Q: The target is a STAS domain-containing protein from Balneolaceae: MNIIDTHKEGQVLSVTIHSHFNLRTKNKIESRLTPGINKLTINLINCNFIDSEGVIFLHEWLKSGNDLLLKKPPPIFFEILEILELDDLWDLENIIIN
The starting binder is a nanobody: QVQLQESGGGLVQAGGSLRLSCAAAGRTDSIDDMGWFRQAPGKEREFVGTMVLSSGSTYYADSVKGRFIISRDNAKNTVYLQMNSLKPEDTAVYYCAAEVYDYDADDYDDYWGQGTQVTVSS
Where do they meet?

A: Around the target's Met1, Asn2, Ile3, Ile4 and Asp5, nearby His18 and Asn43, and a helix bearing Arg24 and Lys28. The nanobody uses CDR1, CDR3, part of CDR2 and its framework. Numbering is sequential along each chain, not by an antibody scheme. All structures and binding changes here are computed, not measured.

Q: The starting nanobody is the reference until a design beats it. Does changing its aspartate 33 to methionine and alanine 97 to tyrosine give firmer predicted binding?

A: No, far weaker. Asp33 in CDR1 rests against the target's Met1, and Ala97 in CDR3 grazes Met1 and Ile3. The variant has no reliable pose. Tyrosine may be too bulky, but either change could be responsible.

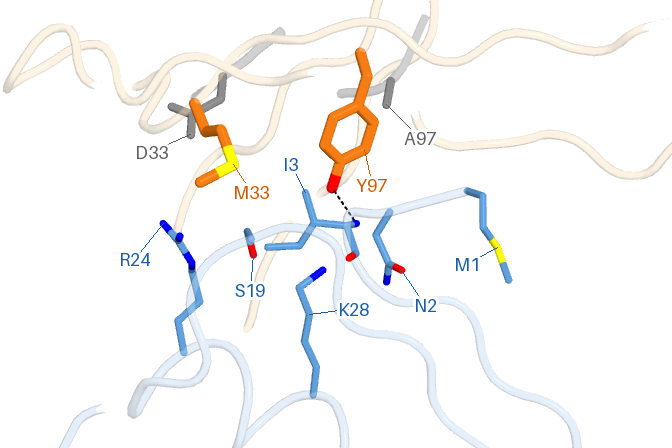
Aspartate 33 to methionine and alanine 97 to tyrosine near target Met1 and Ile3, with old side chains gray, new ones orange and target residues blue. In every panel, a dashed line is a polar contact in that particular model; the text goes by what most predictions agree on, which may be fewer bonds.

Q: Does glycine 35 to leucine compromise predicted binding?

A: Yes. Gly35 in CDR1 just brushes the target's Met1, and with leucine the placement becomes uncertain. A side chain here probably takes space that Met1 needs.

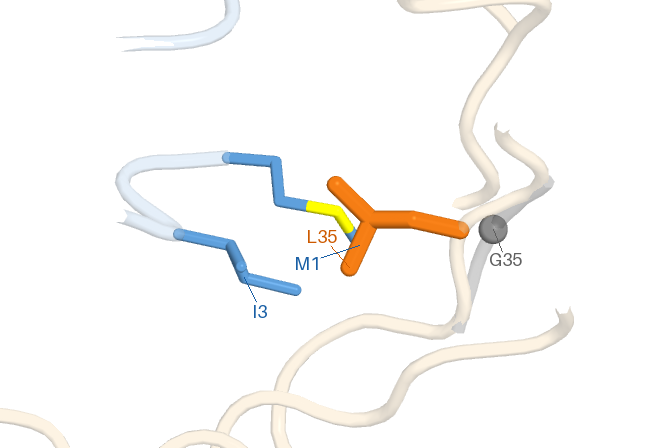
Glycine 35 to leucine near target Met1 and Ile3.

Q: Is glutamate 99 to tyrosine predicted to outperform the reference?

A: No, it underperforms. Glu99 in CDR3 forms salt bridges with the target's Arg24 and Lys28 and hydrogen-bonds to Asn2's backbone. Tyrosine yields no dependable pose, plausibly because it lacks the negative charge.

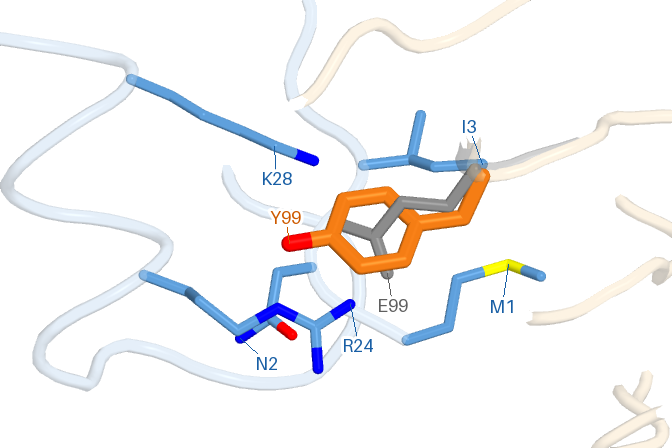
Glutamate 99 to tyrosine near target Asn2, Arg24 and Lys28.

Q: Describe binding with glycine 35 to leucine plus aspartate 110 to glutamate.

A: It is predicted to be much weaker, with no settled pose. Asp110 in CDR3 touches the target's Ile3, hydrogen-bonds to Ile4's backbone and pairs with Lys28. Leucine alone costs less, so glutamate's extra length may disturb this arrangement despite preserving the charge.

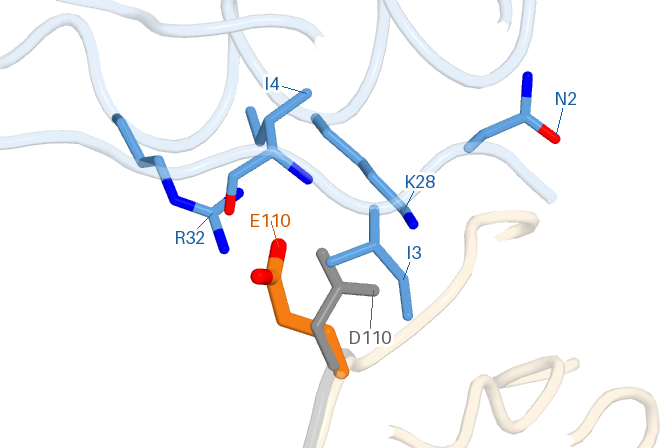
Aspartate 110 to glutamate near target Ile3, Ile4 and Lys28.

Q: Do aspartate 33 to valine and glutamate 99 to lysine hold the target more firmly?

A: No, much less firmly in the prediction, and the pose is unresolved. Lysine would put a positive charge beside the target's Arg24 and Lys28. Repulsion is likely, though valine's effect near Met1 cannot be separated.

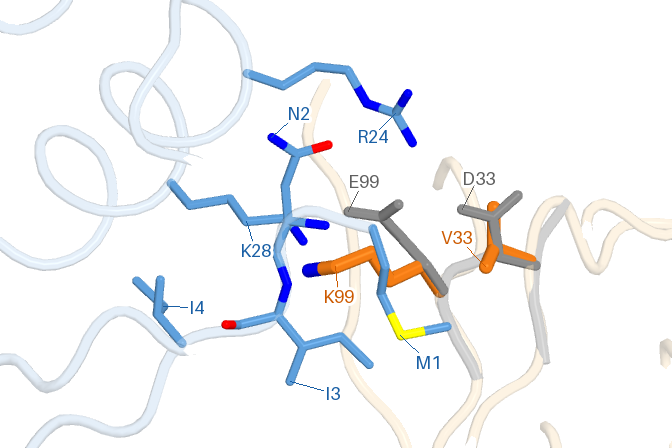
Aspartate 33 to valine and glutamate 99 to lysine near target Met1, Arg24 and Lys28.

Q: Does aspartate 33 to glutamate compromise binding?

A: No, it is a predicted improvement and becomes the reference. Glu33 still lies against the target's Met1, while the binder's Glu99 stops packing against Asn2. The longer side chain may fit better, but the contacts do not explain the gain.

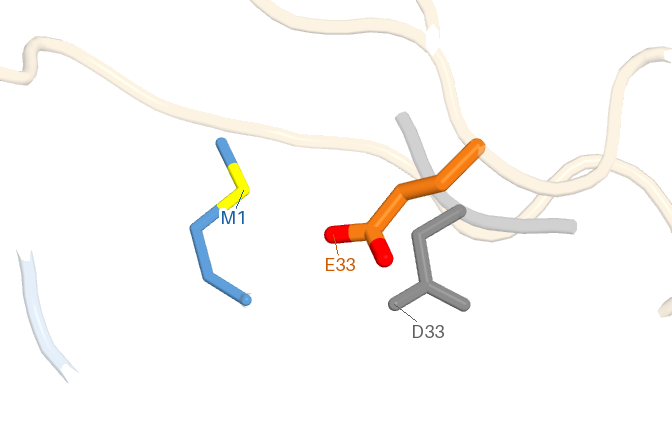
Aspartate 33 to glutamate beside target Met1.

Q: Does glutamate 99 to isoleucine outperform this reference?

A: No, it is predicted to fall far short, without a trustworthy pose. Glu99 now touches the target's Ile3 while bridging Arg24 and Lys28. Isoleucine could supply nonpolar contact, but neither salt bridge.

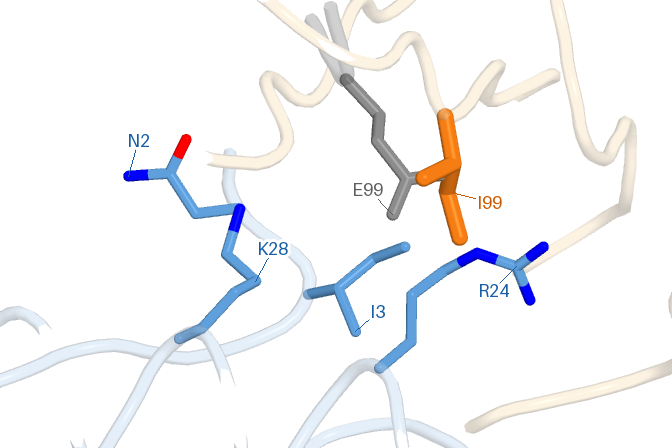
Glutamate 99 to isoleucine near target Ile3, Arg24 and Lys28.

Q: How does the design with glutamate 99 to tryptophan and tyrosine 108 to aspartate bind?

A: Far more weakly, by prediction, with no clear placement. Tyr108 in CDR3 lies against the target's Arg24 and hydrogen-bonds to it. Both that ring and Glu99's charge are removed, and an acid at 108 apparently cannot compensate.

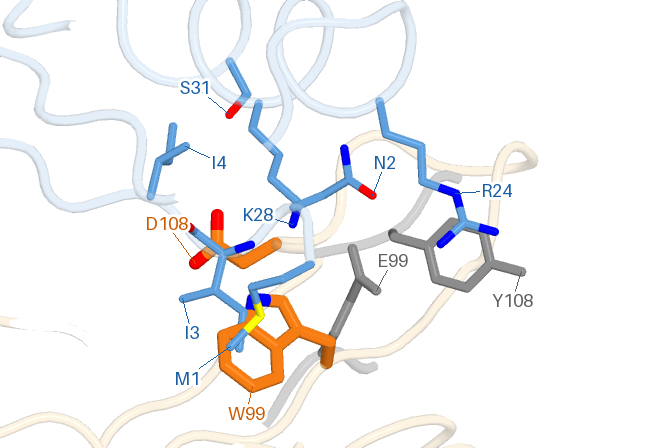
Glutamate 99 to tryptophan and tyrosine 108 to aspartate near target Arg24 and Lys28.

Q: Does tyrosine 108 to glutamate give a firmer hold?

A: No, the modelled hold is weaker. Glu108 makes no lasting contact, although the binder's Glu99 regains its packing and backbone hydrogen bond with the target's Asn2. Opposite charge alone seems no substitute for tyrosine's fit against Arg24.

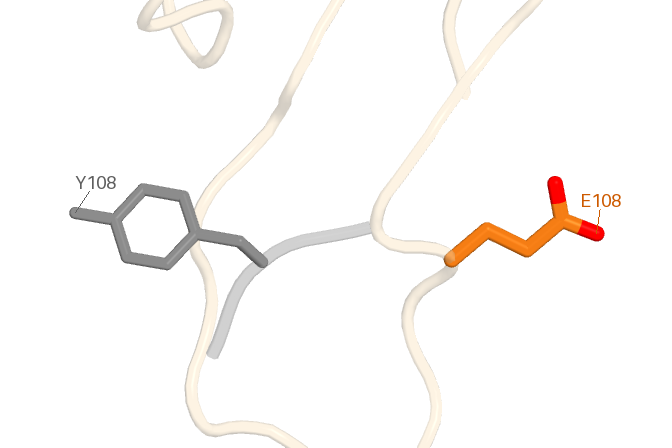
Tyrosine 108 to glutamate, with no target residue close enough to draw.

Q: Does aspartate 110 to tyrosine compromise predicted binding?

A: Yes, severely, leaving no credible pose. Asp110's short acidic side chain pairs with the target's Lys28 while lying close to Ile3 and Ile4. A large neutral ring probably suits neither the space nor the charge.

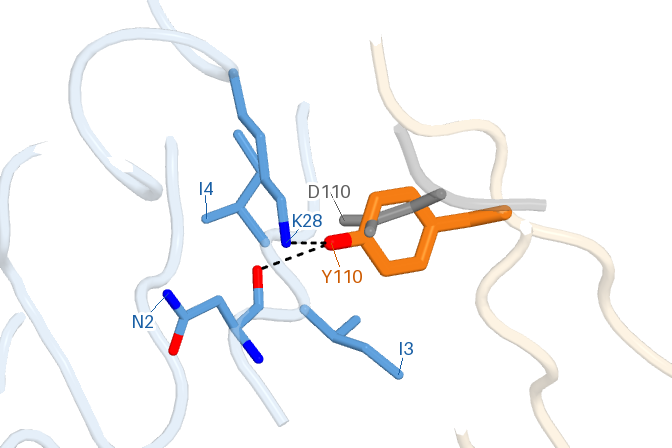
Aspartate 110 to tyrosine near target Ile3, Ile4 and Lys28.

Q: Do alanine 97 to phenylalanine and alanine 98 to leucine outperform the reference?

A: No, they underperform badly in the prediction. In CDR3, Ala97 sits against the target's Ile3 and Ala98 grazes it. The variant cannot be placed with confidence, suggesting crowding by one or both larger side chains.

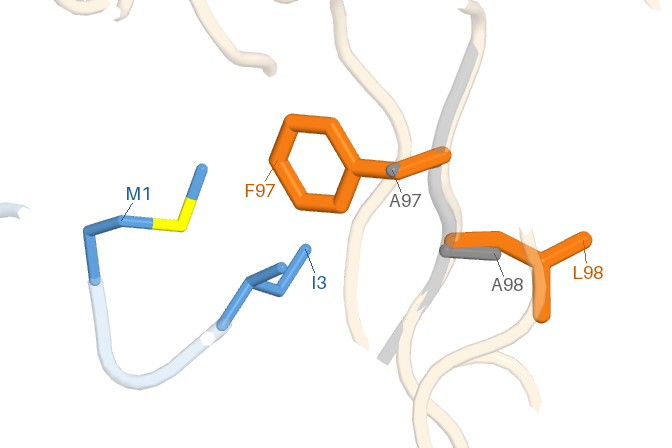
Alanine 97 to phenylalanine and alanine 98 to leucine near target Met1 and Ile3.

Q: Describe binding with alanine 97 to glutamate and tyrosine 108 to lysine.

A: It is computed to be far weaker, with an uncertain pose. Glutamate would bring charge against the target's nonpolar Ile3, and lysine would replace Arg24's partner with a like charge. Either could hurt.

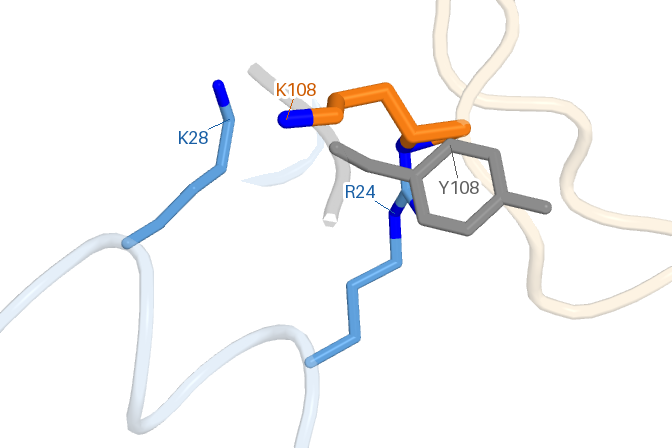
Tyrosine 108 to lysine near target Arg24 and Lys28.

Q: Does aspartate 106 to lysine bind the target more firmly?

A: No, about as firmly in the prediction, so the reference stays. Neither residue at this CDR3 position keeps contact with the target, which probably explains why charge reversal is tolerated.

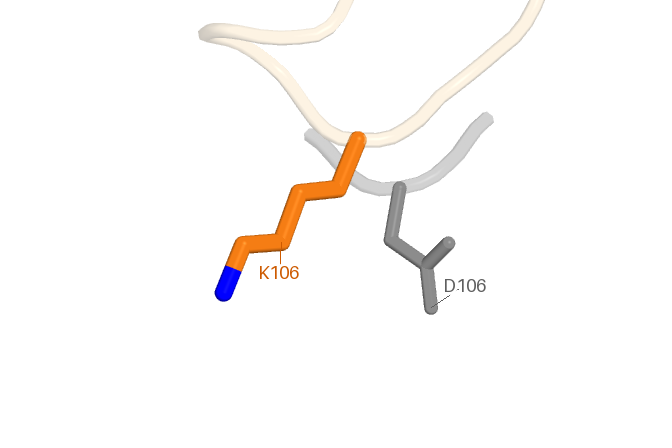
Aspartate 106 to lysine, with no target residue close enough to draw.

Q: Do glutamate 33 back to aspartate and aspartate 110 to valine compromise binding?

A: Yes, the predicted loss is large and no reliable pose emerges. The reversal undoes an earlier gain beside the target's Met1. Valine cannot pair with Lys28 or hydrogen-bond through its side chain, which likely adds to the loss.

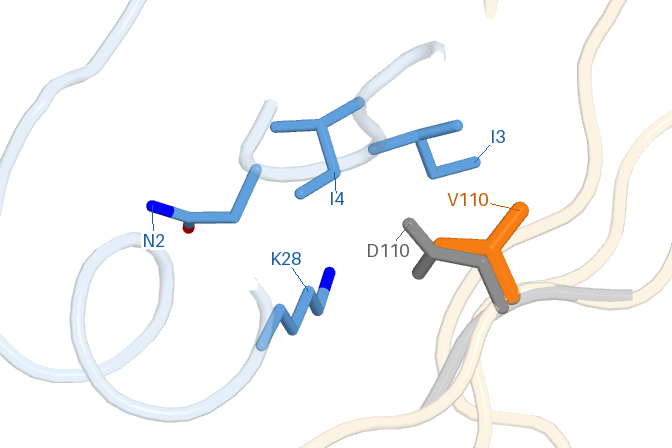
Aspartate 110 to valine near target Ile3, Ile4 and Lys28.

Q: Do aspartate 32 to leucine and aspartate 109 to asparagine outperform the reference?

A: Yes, in the prediction, and both carry forward. Leu32 in CDR1 only skims the target's Arg24, as Asp32 does. Asn109 in CDR3 loses aspartate's faint contact with Lys28. Two peripheral negative charges disappear, but the contacts reveal neither why this helps nor which change matters.

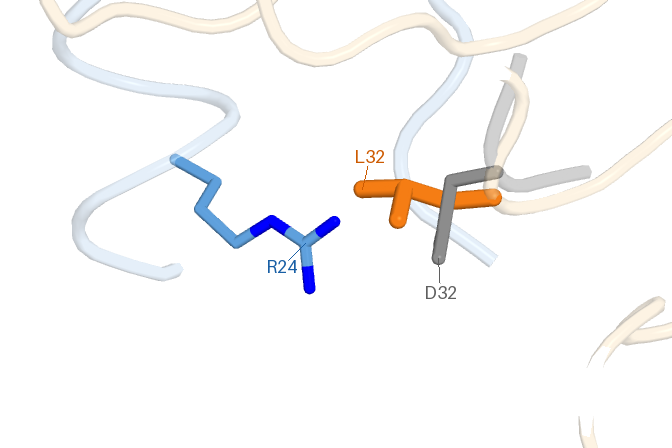
Aspartate 32 to leucine beside target Arg24.

Q: How does the design with threonine 50 to valine and alanine 105 to leucine bind?

A: More tightly, by prediction, making it the reference. Val50 in CDR2 keeps threonine's contact with the target's Met1, and swapping a hydroxyl for a methyl may suit that nonpolar neighbour. The binder's Glu33 gains a hydrogen bond to Asn2's backbone. Position 105 in CDR3 has no steady contact before or after, though its contribution cannot be excluded.

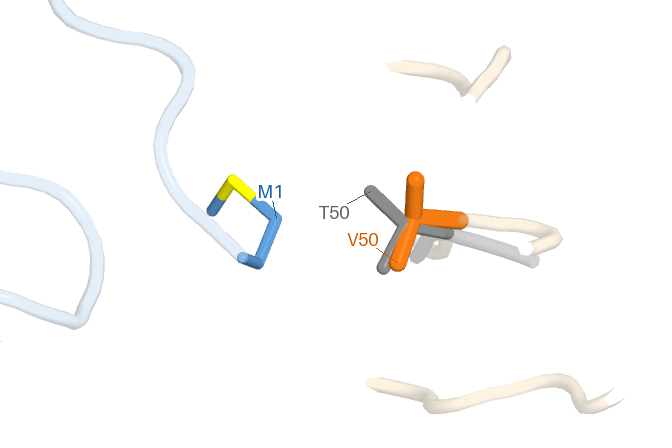
Threonine 50 to valine beside target Met1.

Q: Do alanine 97 to glutamine and tyrosine 108 to tryptophan give firmer binding?

A: No, predicted binding is much weaker and the pose is in doubt. Glutamine may crowd the target's Ile3, while tryptophan lacks tyrosine's hydroxyl and presents a larger ring to Arg24. Their effects cannot be separated.

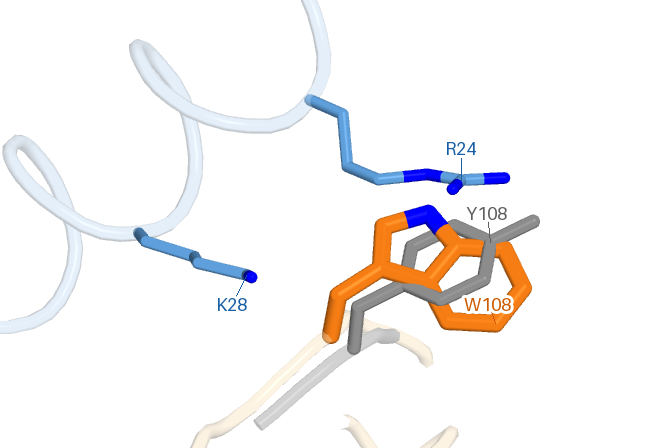
Tyrosine 108 to tryptophan near target Arg24 and Lys28.

Q: Which design is best overall?

A: The one carrying Leu32, Glu33, Val50, Leu105 and Asn109: QVQLQESGGGLVQAGGSLRLSCAAAGRTDSILEMGWFRQAPGKEREFVGVMVLSSGSTYYADSVKGRFIISRDNAKNTVYLQMNSLKPEDTAVYYCAAEVYDYDLDDYNDYWGQGTQVTVSS
It is predicted to bind far better than the start, with moderate confidence in its interface.

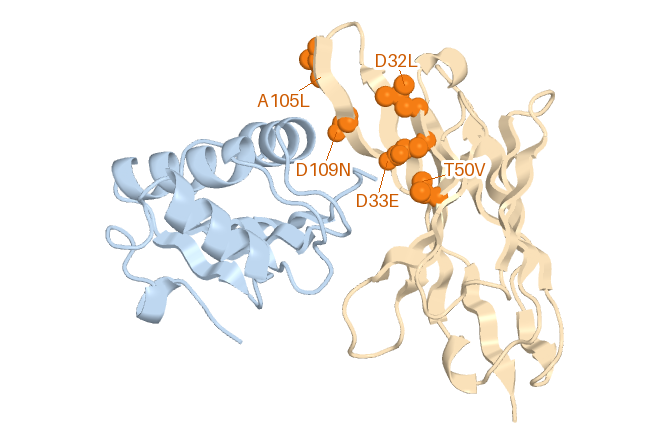
The final complex, with the target pale blue, the binder pale orange and side chains differing from the start as orange spheres.

Q: What does this target want from a binder?

A: The predictions favor a close, largely nonpolar cradle for the target's Met1 and Ile3. The binder's Phe37, Phe47, Val50 and Glu33 surround Met1, while Phe37, Ala97 and Trp112 meet Ile3. Small residues at 35 and 97 seem to leave the necessary room, although 97 is never changed alone.

They also favor precisely placed polar partners: Glu99 for the target's Arg24 and Lys28, short Asp110 for Lys28 and Ile4's backbone, and Tyr108 for Arg24. The binder's framework residues Glu44 and Arg45, both untested, engage the target's Asn43 and Asp5.

The predictions argue against bulk at 35, 97 or 98, losing the acids at 99 or 110, and replacing Tyr108. Their gains come from designs with subtle changes around Met1 or changes at the periphery, with those central contacts preserved.